How does a small protein grip a surface where aromatic rings and aliphatic carbon lie among hydroxyls, amides and charges? It has to cover the greasy parts without leaving polar groups cut off from both water and hydrogen-bond partners. This site on competence protein J (ComJ), formed largely by loops and strands, poses that problem to a 63-residue minibinder. All structures and binding outcomes here are computed predictions; none comes from a laboratory measurement.

The target sequence: MSKLGLNIYLSYSQLCIFASSLAQPFNDWSDRNYSQGFSWRPGSVSFRALFADGDHKVNLFINEPIQKLGTECIRAFRVPFESFDGKIEIGSISDLSPLEIPAGKYSLQVEFLNHAEGGVPEINIRFNEGETDFEIIRADVDIELSNEFDLIARPAT

The starting binder: MSNRPMTEEELAELRRKNEEELGDAYISPEEERIVRALFQYAPYPVTLDDLVEFLRKYRERKQ

Modelled complex:
Amino acid sequence: MSKLGLNIYLSYSQLCIFASSLAQPFNDWSDRNYSQGFSWRPGSVSFRALFADGDHKVNLFINEPIQKLGTECIRAFRVPFESFDGKIEIGSISDLSPLEIPAGKYSLQVEFLNHAEGGVPEINIRFNEGETDFEIIRADVDIELSNEFDLIARPAT
Amino acid sequence: MSNRPMTEEELAELRRKNEEELGDAYISPEEERIVRALFQYAPYPVTLDDLVEFLRKYRERKQ
Repeated sequence: MSKLGLNIYLSYSQLCIFASSLAQPFNDWSDRNYSQGFSWRPGSVSFRALFADGDHKVNLFINEPIQKLGTECIRAFRVPFESFDGKIEIGSISDLSPLEIPAGKYSLQVEFLNHAEGGVPEINIRFNEGETDFEIIRADVDIELSNEFDLIARPAT
Repeated sequence: MSNRPMTEEELAELRRKNEEELGDAYISPEEERIVRALFQYAPYPVTLDDLVEFLRKYRERKQ
């Protein structure tokens, strides 16, 4: 169980989380990926962030009990994620942070938080060991809430 | 522009814009891999002018 804070520069309204071993780690976006808010394949997922470009405070939680989402959370997803060899990257095509999490299967929950005027946008990223289904936990106006997901993104090349 | 692989003609034009607008002799191999991916990575269409601006900001952050 652990917590970690990161400052990550996001670009193109996108947060990426992927296995370091992938040669082509970034994902293409279908129209449904865009409306569902994420583009996912084994070992690599990208999420639409709330802001186009800028620094974000990222709070990382590994095997911490998941708490009830507060009202400050305006967009949230849960997807399966696999750490192939324990080495992953978190960030964007402009700014990647290497991180080690034990190899295995995880429930990956990402929470985009509203922030005070003039504050830095915050994101919570939660890895919990185990398998999970895909879920839009909370949709805002820009996310089409539907259980019909487009999965298995193509790599961006 | 659209979400598809960059063409050879587009890369050549990007190299021309890089030299003319950013004053750099070439685009590094790492930068080339990144800008090629951006046509598909961005969840919306991007233009070559967007890529020039990306390179400007990317290089500034690396300094």

Each variant is made from the best design so far, called the incumbent, and is compared with it.

What is the binding verdict on Asn3→Asp, Arg36→Glu, Gln40→Met and Pro43→Val together? Unfavorable: predicted binding is much weaker. In the starting binder, Gln40 on helix 2 hydrogen-bonds to target Asp28 and Thr157, and Pro43, in the following loop, rests against target Trp29 and Tyr34. Binder Asn3 and Arg36 only graze the surface. The variant cannot be placed reliably on ComJ, and no single change can be blamed.

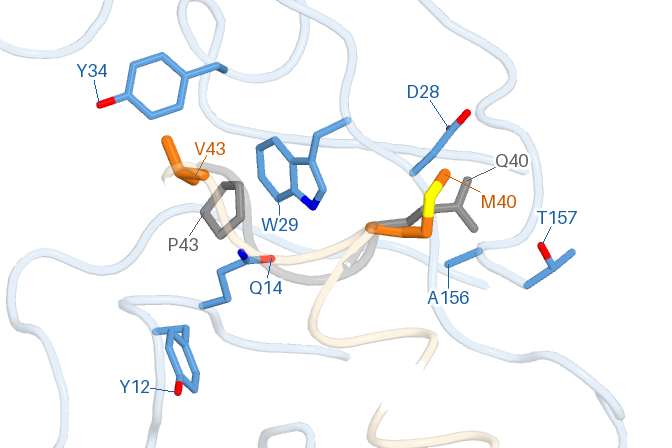
Gln40→Met and Pro43→Val near target Asp28, Trp29, Tyr34 and Thr157, with old side chains gray, new ones orange and target residues blue. Here and below, any dashes link polar atoms that lie close in one sampled model; a bond that most other predictions lack is treated as absent in the text.

Is Ala25→Pro favorable or unfavorable for binding? Favorable, by prediction, and this variant becomes the incumbent. Neither residue at this loop position keeps contact with the target. Elsewhere, binder Asn3 now meets target Asp28 and hydrogen-bonds to the backbone of target Trp29, while binder Tyr41 reaches target Asn27. Proline restricts backbone rotation, so it may help indirectly by steadying the loop.

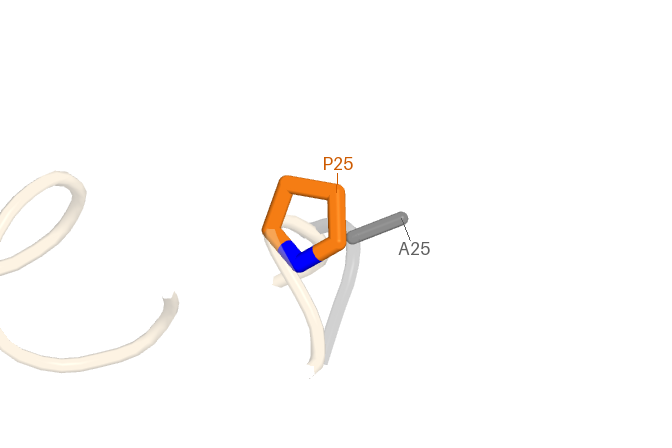
Ala25→Pro, with the old binder laid onto the new pose and no target residue near enough to draw.

With Ile34→Met, Tyr41→Ile, Asp50→Ala and Arg61→Met, does the binder become less sticky? Yes, it is predicted to be far less sticky, with no dependable bound arrangement. All four positions touch ComJ in the incumbent: Ile34 at target Ser94, Asp50 at target Tyr12, Arg61 at target Tyr9, and Tyr41 across target Phe26, Asn27 and Ala156. Losing the broad ring of Tyr41 is a plausible cost, but its effect is not isolated.

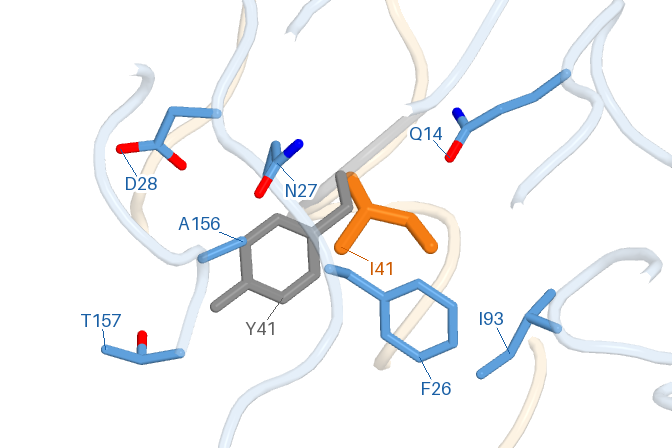
Tyr41→Ile among target Gln14, Phe26, Asn27, Ile93 and Ala156.

Is the combination of Glu10→Asp, Asn18→Thr, Tyr26→Pro and Val46→Ile bad news for binding? No, the prediction is good news, and all four changes are carried forward. Binder positions 10 and 18 on helix 1, and 26 in a loop, have no lasting target contact. Loop position 46 lies against target Tyr12 before and after. Binder Phe54 gains contact with target Ser11, and binder Ser2 takes over at target Asp28 as Asn3 lets go. Isoleucine's extra carbon may cover the tyrosine ring better, though the credit belongs to the set.

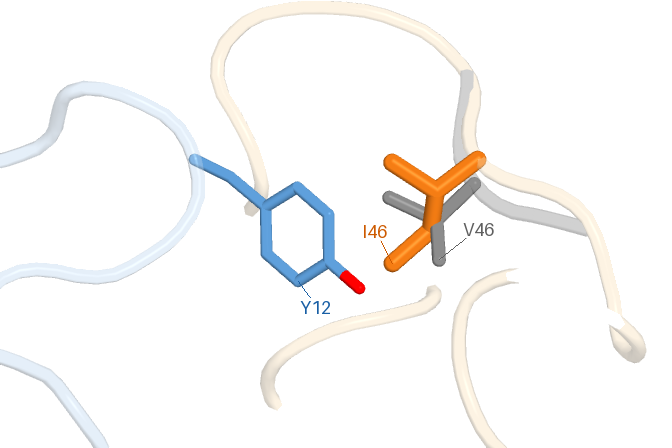
Val46→Ile beside target Tyr12.

How would binding shift if the binder took on Ile46→Glu? It is predicted to weaken sharply. Isoleucine offers target Tyr12 a hydrocarbon surface, whereas the glutamate variant has no trustworthy placement. A likely reason is that a carboxylate pays heavily for shedding water and gets little back from an aromatic face.

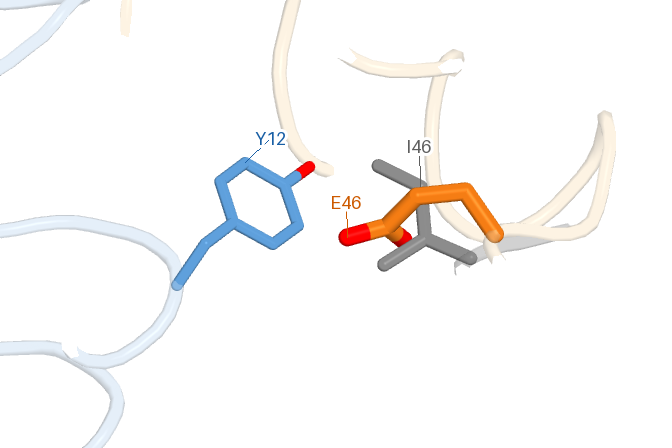
Ile46→Glu beside target Tyr12.

Does Pro43→Tyr make this a weaker binder? Yes, a much weaker one in the prediction. The incumbent's loop proline nestles among target Tyr12, Gln14, Trp29 and Tyr34; with tyrosine, no convincing complex emerges. Proline's compact ring suits aromatic neighbors and holds a turn in shape, so tyrosine may both crowd the site and loosen the loop.

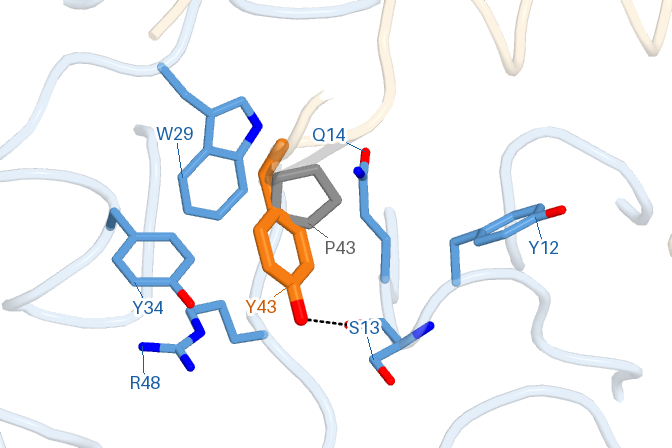
Pro43→Tyr among target Tyr12, Gln14, Trp29, Tyr34 and Arg48.

What is the verdict on Ser2→Thr, Tyr41→Asn, Phe54→Tyr and Tyr58→Gln? Unfavorable: computed binding is far weaker, and the variant's position on the target is uncertain. In the incumbent, Ser2 touches target Asp28, and Tyr41 covers target Phe26, Asn27 and Ala156. On helix 3, Phe54 spans target Ser11, Tyr12 and Ser94, with binder Tyr58 also against Ser94. Removing two rings and adding a hydroxyl to a third probably erodes this packing, although the individual effects cannot be separated.

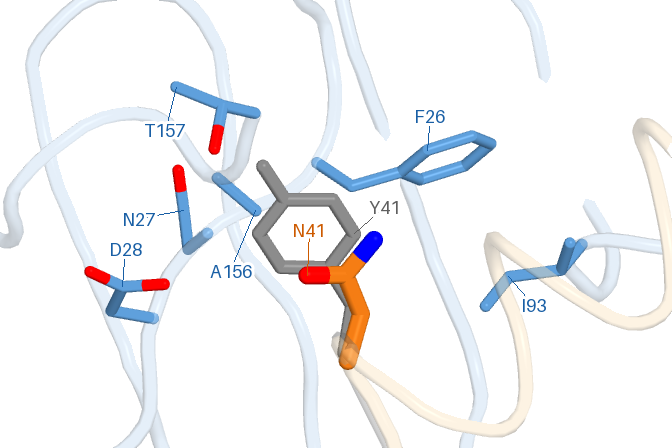
Tyr41→Asn near target Phe26, Asn27, Ala156 and Thr157.

Is Leu38→Ile favorable or unfavorable? Strongly unfavorable for predicted binding. Both isomers reach from helix 2 to target Tyr12 and Ile93, so the contacts do not explain the loss. Keeping the same atoms and the same neighbors does not guarantee the same outcome.

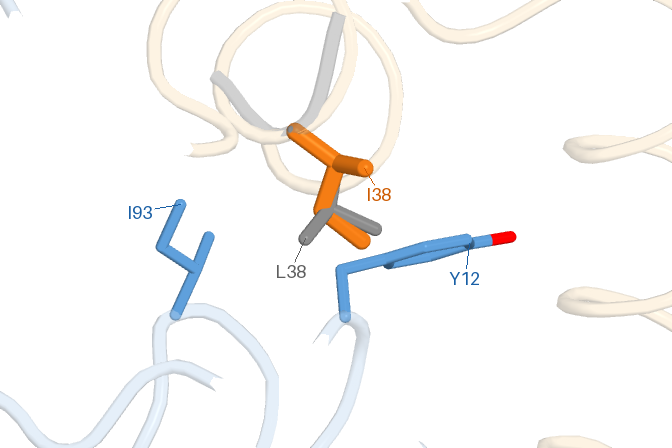
Leu38→Ile with target Tyr12 and Ile93.

With Gln40→Met alone, does the binder become less sticky? Yes, it is modelled as less sticky. In this incumbent the glutamine only brushes target Thr157. Methionine brushes target Asp28 as well, but binder Ser2 loses its contact with that aspartate. An amide may suit this polar margin better than a greasy side chain that finds little to cover.

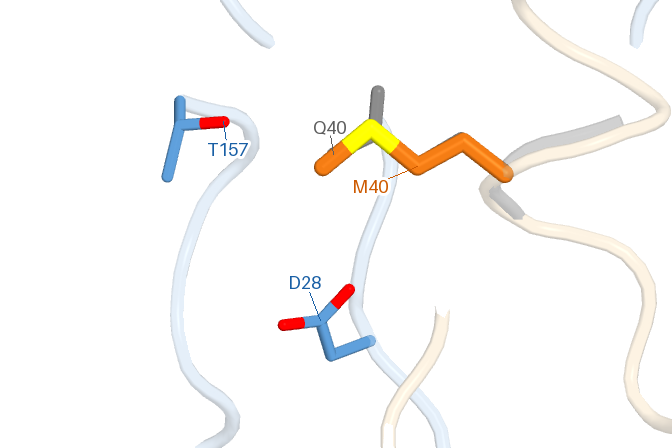
Gln40→Met near target Asp28 and Thr157.

Are Met1→Glu, Leu38→His, Tyr44→Glu and Lys57→Ala together bad news for binding? Yes, very bad news by prediction, with no reliable bound structure. The incumbent uses Leu38 against target Tyr12 and Ile93, loop residue Tyr44 against target Tyr12 and Tyr34, and Lys57 in a salt bridge with target Asp53. Its Met1 bonds to target Asp31 through the binder backbone. The variant makes packing groups more polar and removes the bridging charge, and any of these changes could contribute.

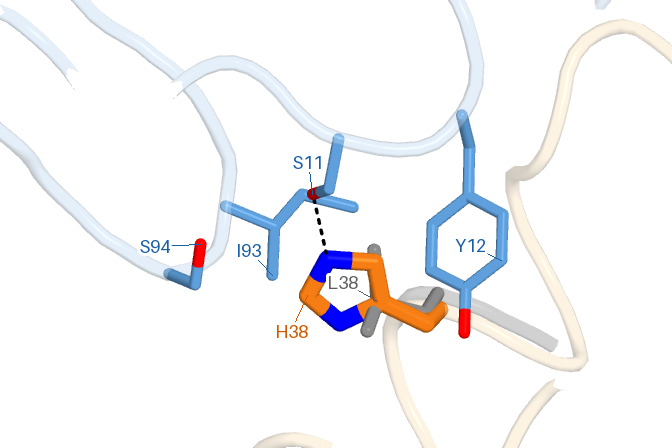
Leu38→His among target Ser11, Tyr12, Ile93 and Ser94.

How would binding shift with Ala37→Tyr? It is expected to weaken greatly. Alanine on helix 2 sits against target Phe26 and Ile93. Tyrosine keeps those neighbors, reaches target Ala156 and hydrogen-bonds to target Gln14. Other contacts move, however: binder Ile34 shifts from target Ser94 to Ile93, binder Met1 trades target Asp31 for Trp29, and binder Ser2 leaves target Asp28. The large ring may push the binder into a poorer overall fit despite its local gains.

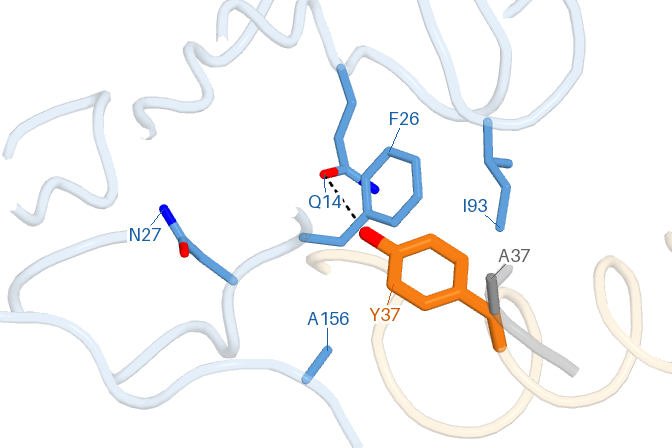
Ala37→Tyr among target Gln14, Phe26, Ile93 and Ala156.

Does Asp50→Ile make a weaker binder? Yes, the predicted binding is much weaker. On helix 3, Asp50 lies against target Tyr12 and hydrogen-bonds to it through the binder backbone. Isoleucine keeps the packing but loses the bond, while binder Ser2 and Phe54 lose touch with target Asp28 and Ser11, respectively. A bulky nonpolar group may disturb the approach that the backbone bond needs.

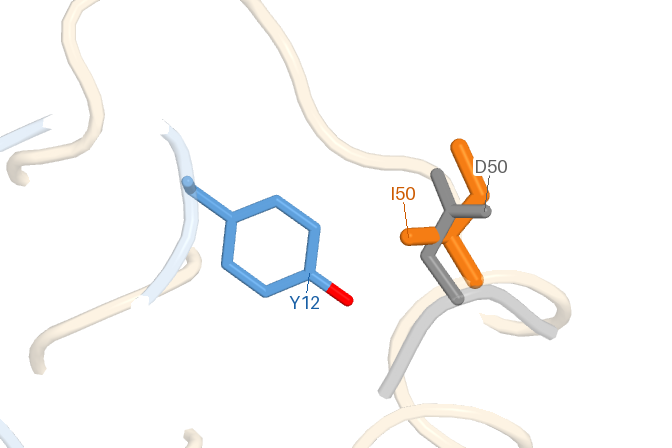
Asp50→Ile beside target Tyr12.

What is the binding verdict on Ala42→Leu? Unfavorable: much weaker binding is predicted. This loop alanine makes only glancing contact with target Tyr12, Gln14 and Trp29, yet the leucine variant finds no credible seat on ComJ. Light contact need not mean spare room, and leucine is probably too large here.

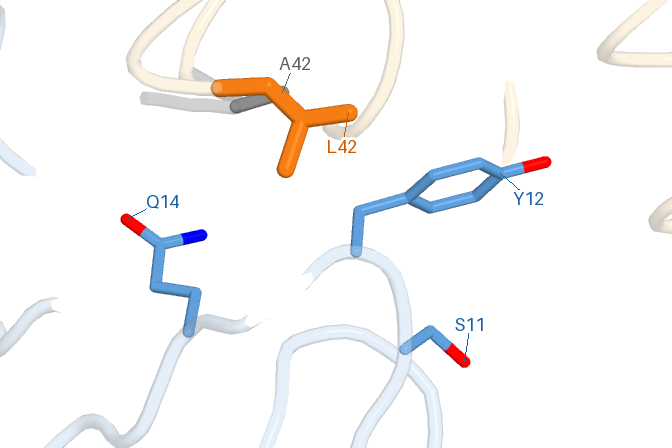
Ala42→Leu near target Ser11, Tyr12 and Gln14.

Is Ala42→Ser favorable or unfavorable? Favorable in the prediction, and it joins the incumbent. Serine skims target Tyr12, Gln14 and Trp29 as alanine does, while neighboring binder Pro43 gains contact with target Arg48. No new hydrogen bond to the target appears. Serine may be small enough to fit while subtly adjusting how the loop sits.

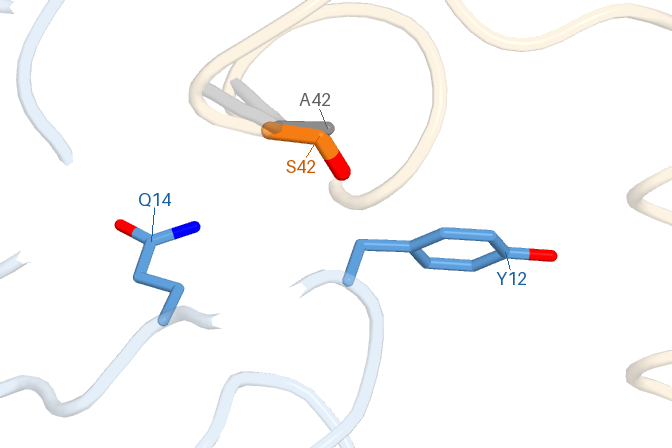
Ala42→Ser near target Tyr12 and Gln14.

With Asp50→Ser, does the binder become less sticky? No, it is predicted to become stickier, and the change is kept. Serine preserves the packing and backbone hydrogen bond with target Tyr12 and adds a side-chain hydrogen bond to it. Binder Ser42 and Leu51 also settle against that tyrosine. A small polar group seems to satisfy the tyrosine's hydroxyl while letting neighbors close around its ring, which isoleucine does not achieve.

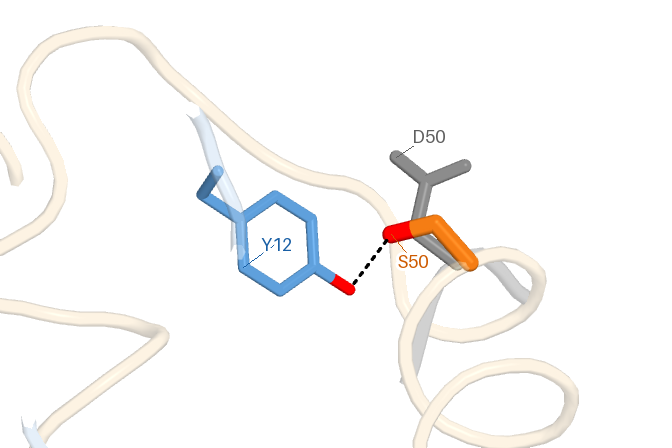
Asp50→Ser beside target Tyr12.

Is Ile46→Arg bad news for binding? Yes, predicted binding falls steeply. The incumbent's isoleucine leans on target Tyr12, but with arginine the bound arrangement becomes uncertain. Since glutamate also fares badly, the position probably needs compact hydrocarbon, and neither sign of charge substitutes for it.

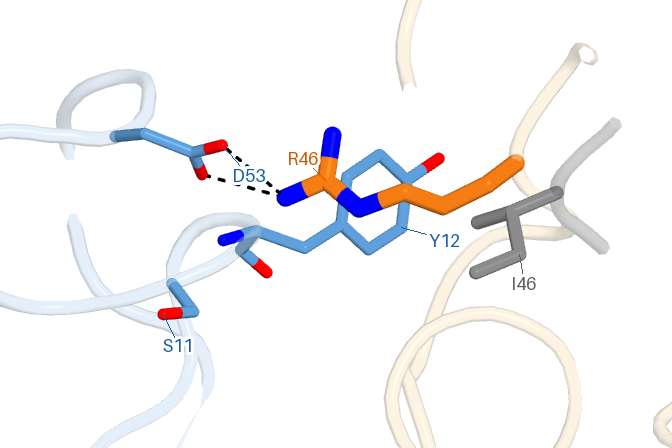
Ile46→Arg near target Ser11, Tyr12 and Asp53.

How would binding shift if the binder took on Ile34→Thr? It would likely weaken, according to the prediction. Either side chain on helix 2 touches target Ser94, but threonine gains no hydrogen bond there, and binder Ser2 loses its bond to the backbone of target Trp29. The smaller side chain may give up useful nonpolar surface with no polar return.

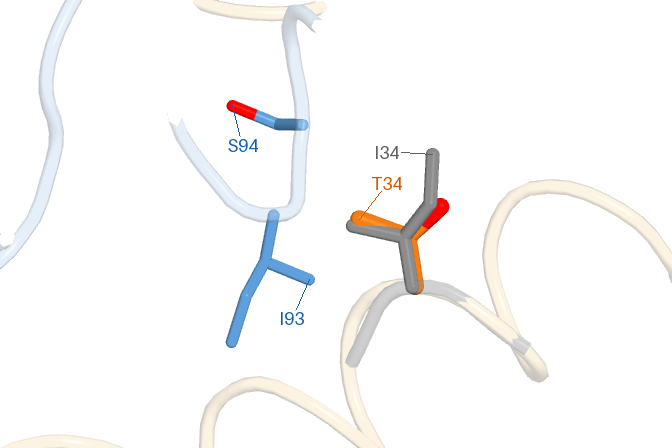
Ile34→Thr near target Ile93 and Ser94.

Does Leu38→Val make this a weaker binder? No, predicted binding is about equivalent, and the incumbent keeps leucine. Valine still meets target Tyr12 and Ile93. Binder Arg61 gains a hydrogen bond to target Ser94 while binder Leu51 leaves target Tyr12, perhaps an even trade. Valine branches next to the backbone just as isoleucine does, so branching alone cannot explain isoleucine's poor result.

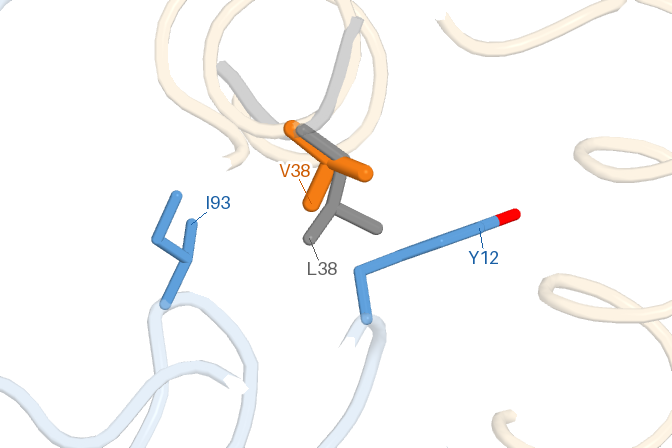
Leu38→Val with target Tyr12 and Ile93.

The best design overall is the incumbent established by Asp50→Ser, which also carries Glu10→Asp, Asn18→Thr, Ala25→Pro, Tyr26→Pro, Ala42→Ser and Val46→Ile. Its predicted binding is far better than that of the start, and its interface is modelled with confidence.

Its sequence: MSNRPMTEEDLAELRRKTEEELGDPPISPEEERIVRALFQYSPYPITLDSLVEFLRKYRERKQ

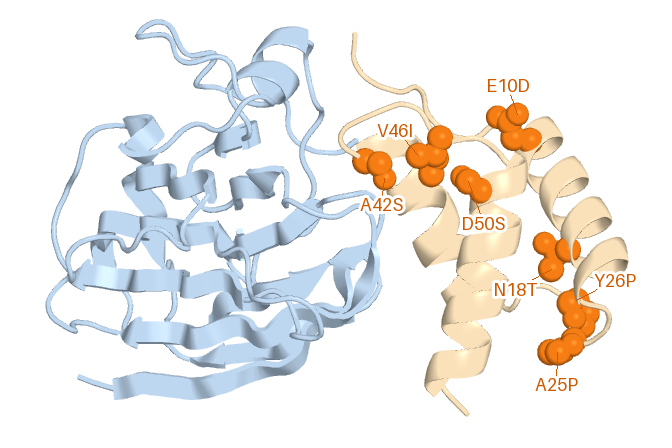
The whole final complex, with the target pale blue, the binder pale orange and side chains that differ from the start as orange spheres.

The predictions favor a binder that surrounds target Tyr12 with nonpolar surface while offering it hydrogen bonds. That means leucine or valine at binder position 38, a compact hydrophobic residue such as isoleucine at 46, and serine at 50, supported by binder Tyr44, Leu51 and Phe54. They also favor small residues at 37 and 42, alanine and serine respectively, and proline at 43 against target Trp29 and Tyr34.

Farther out, the favored design keeps Tyr41 over target Phe26, Ile34 and Tyr58 against target Ser94, Lys57 paired with target Asp53, and Arg61 on target Tyr9, although of these only Ile34 is tested alone. Glutamine is preferred to methionine at binder position 40, and proline at 25 helps without a steady contact of its own. The predictions argue against charge at 46, bulky replacements at 37, 42, 43 or 50, threonine at 34, and isoleucine at 38.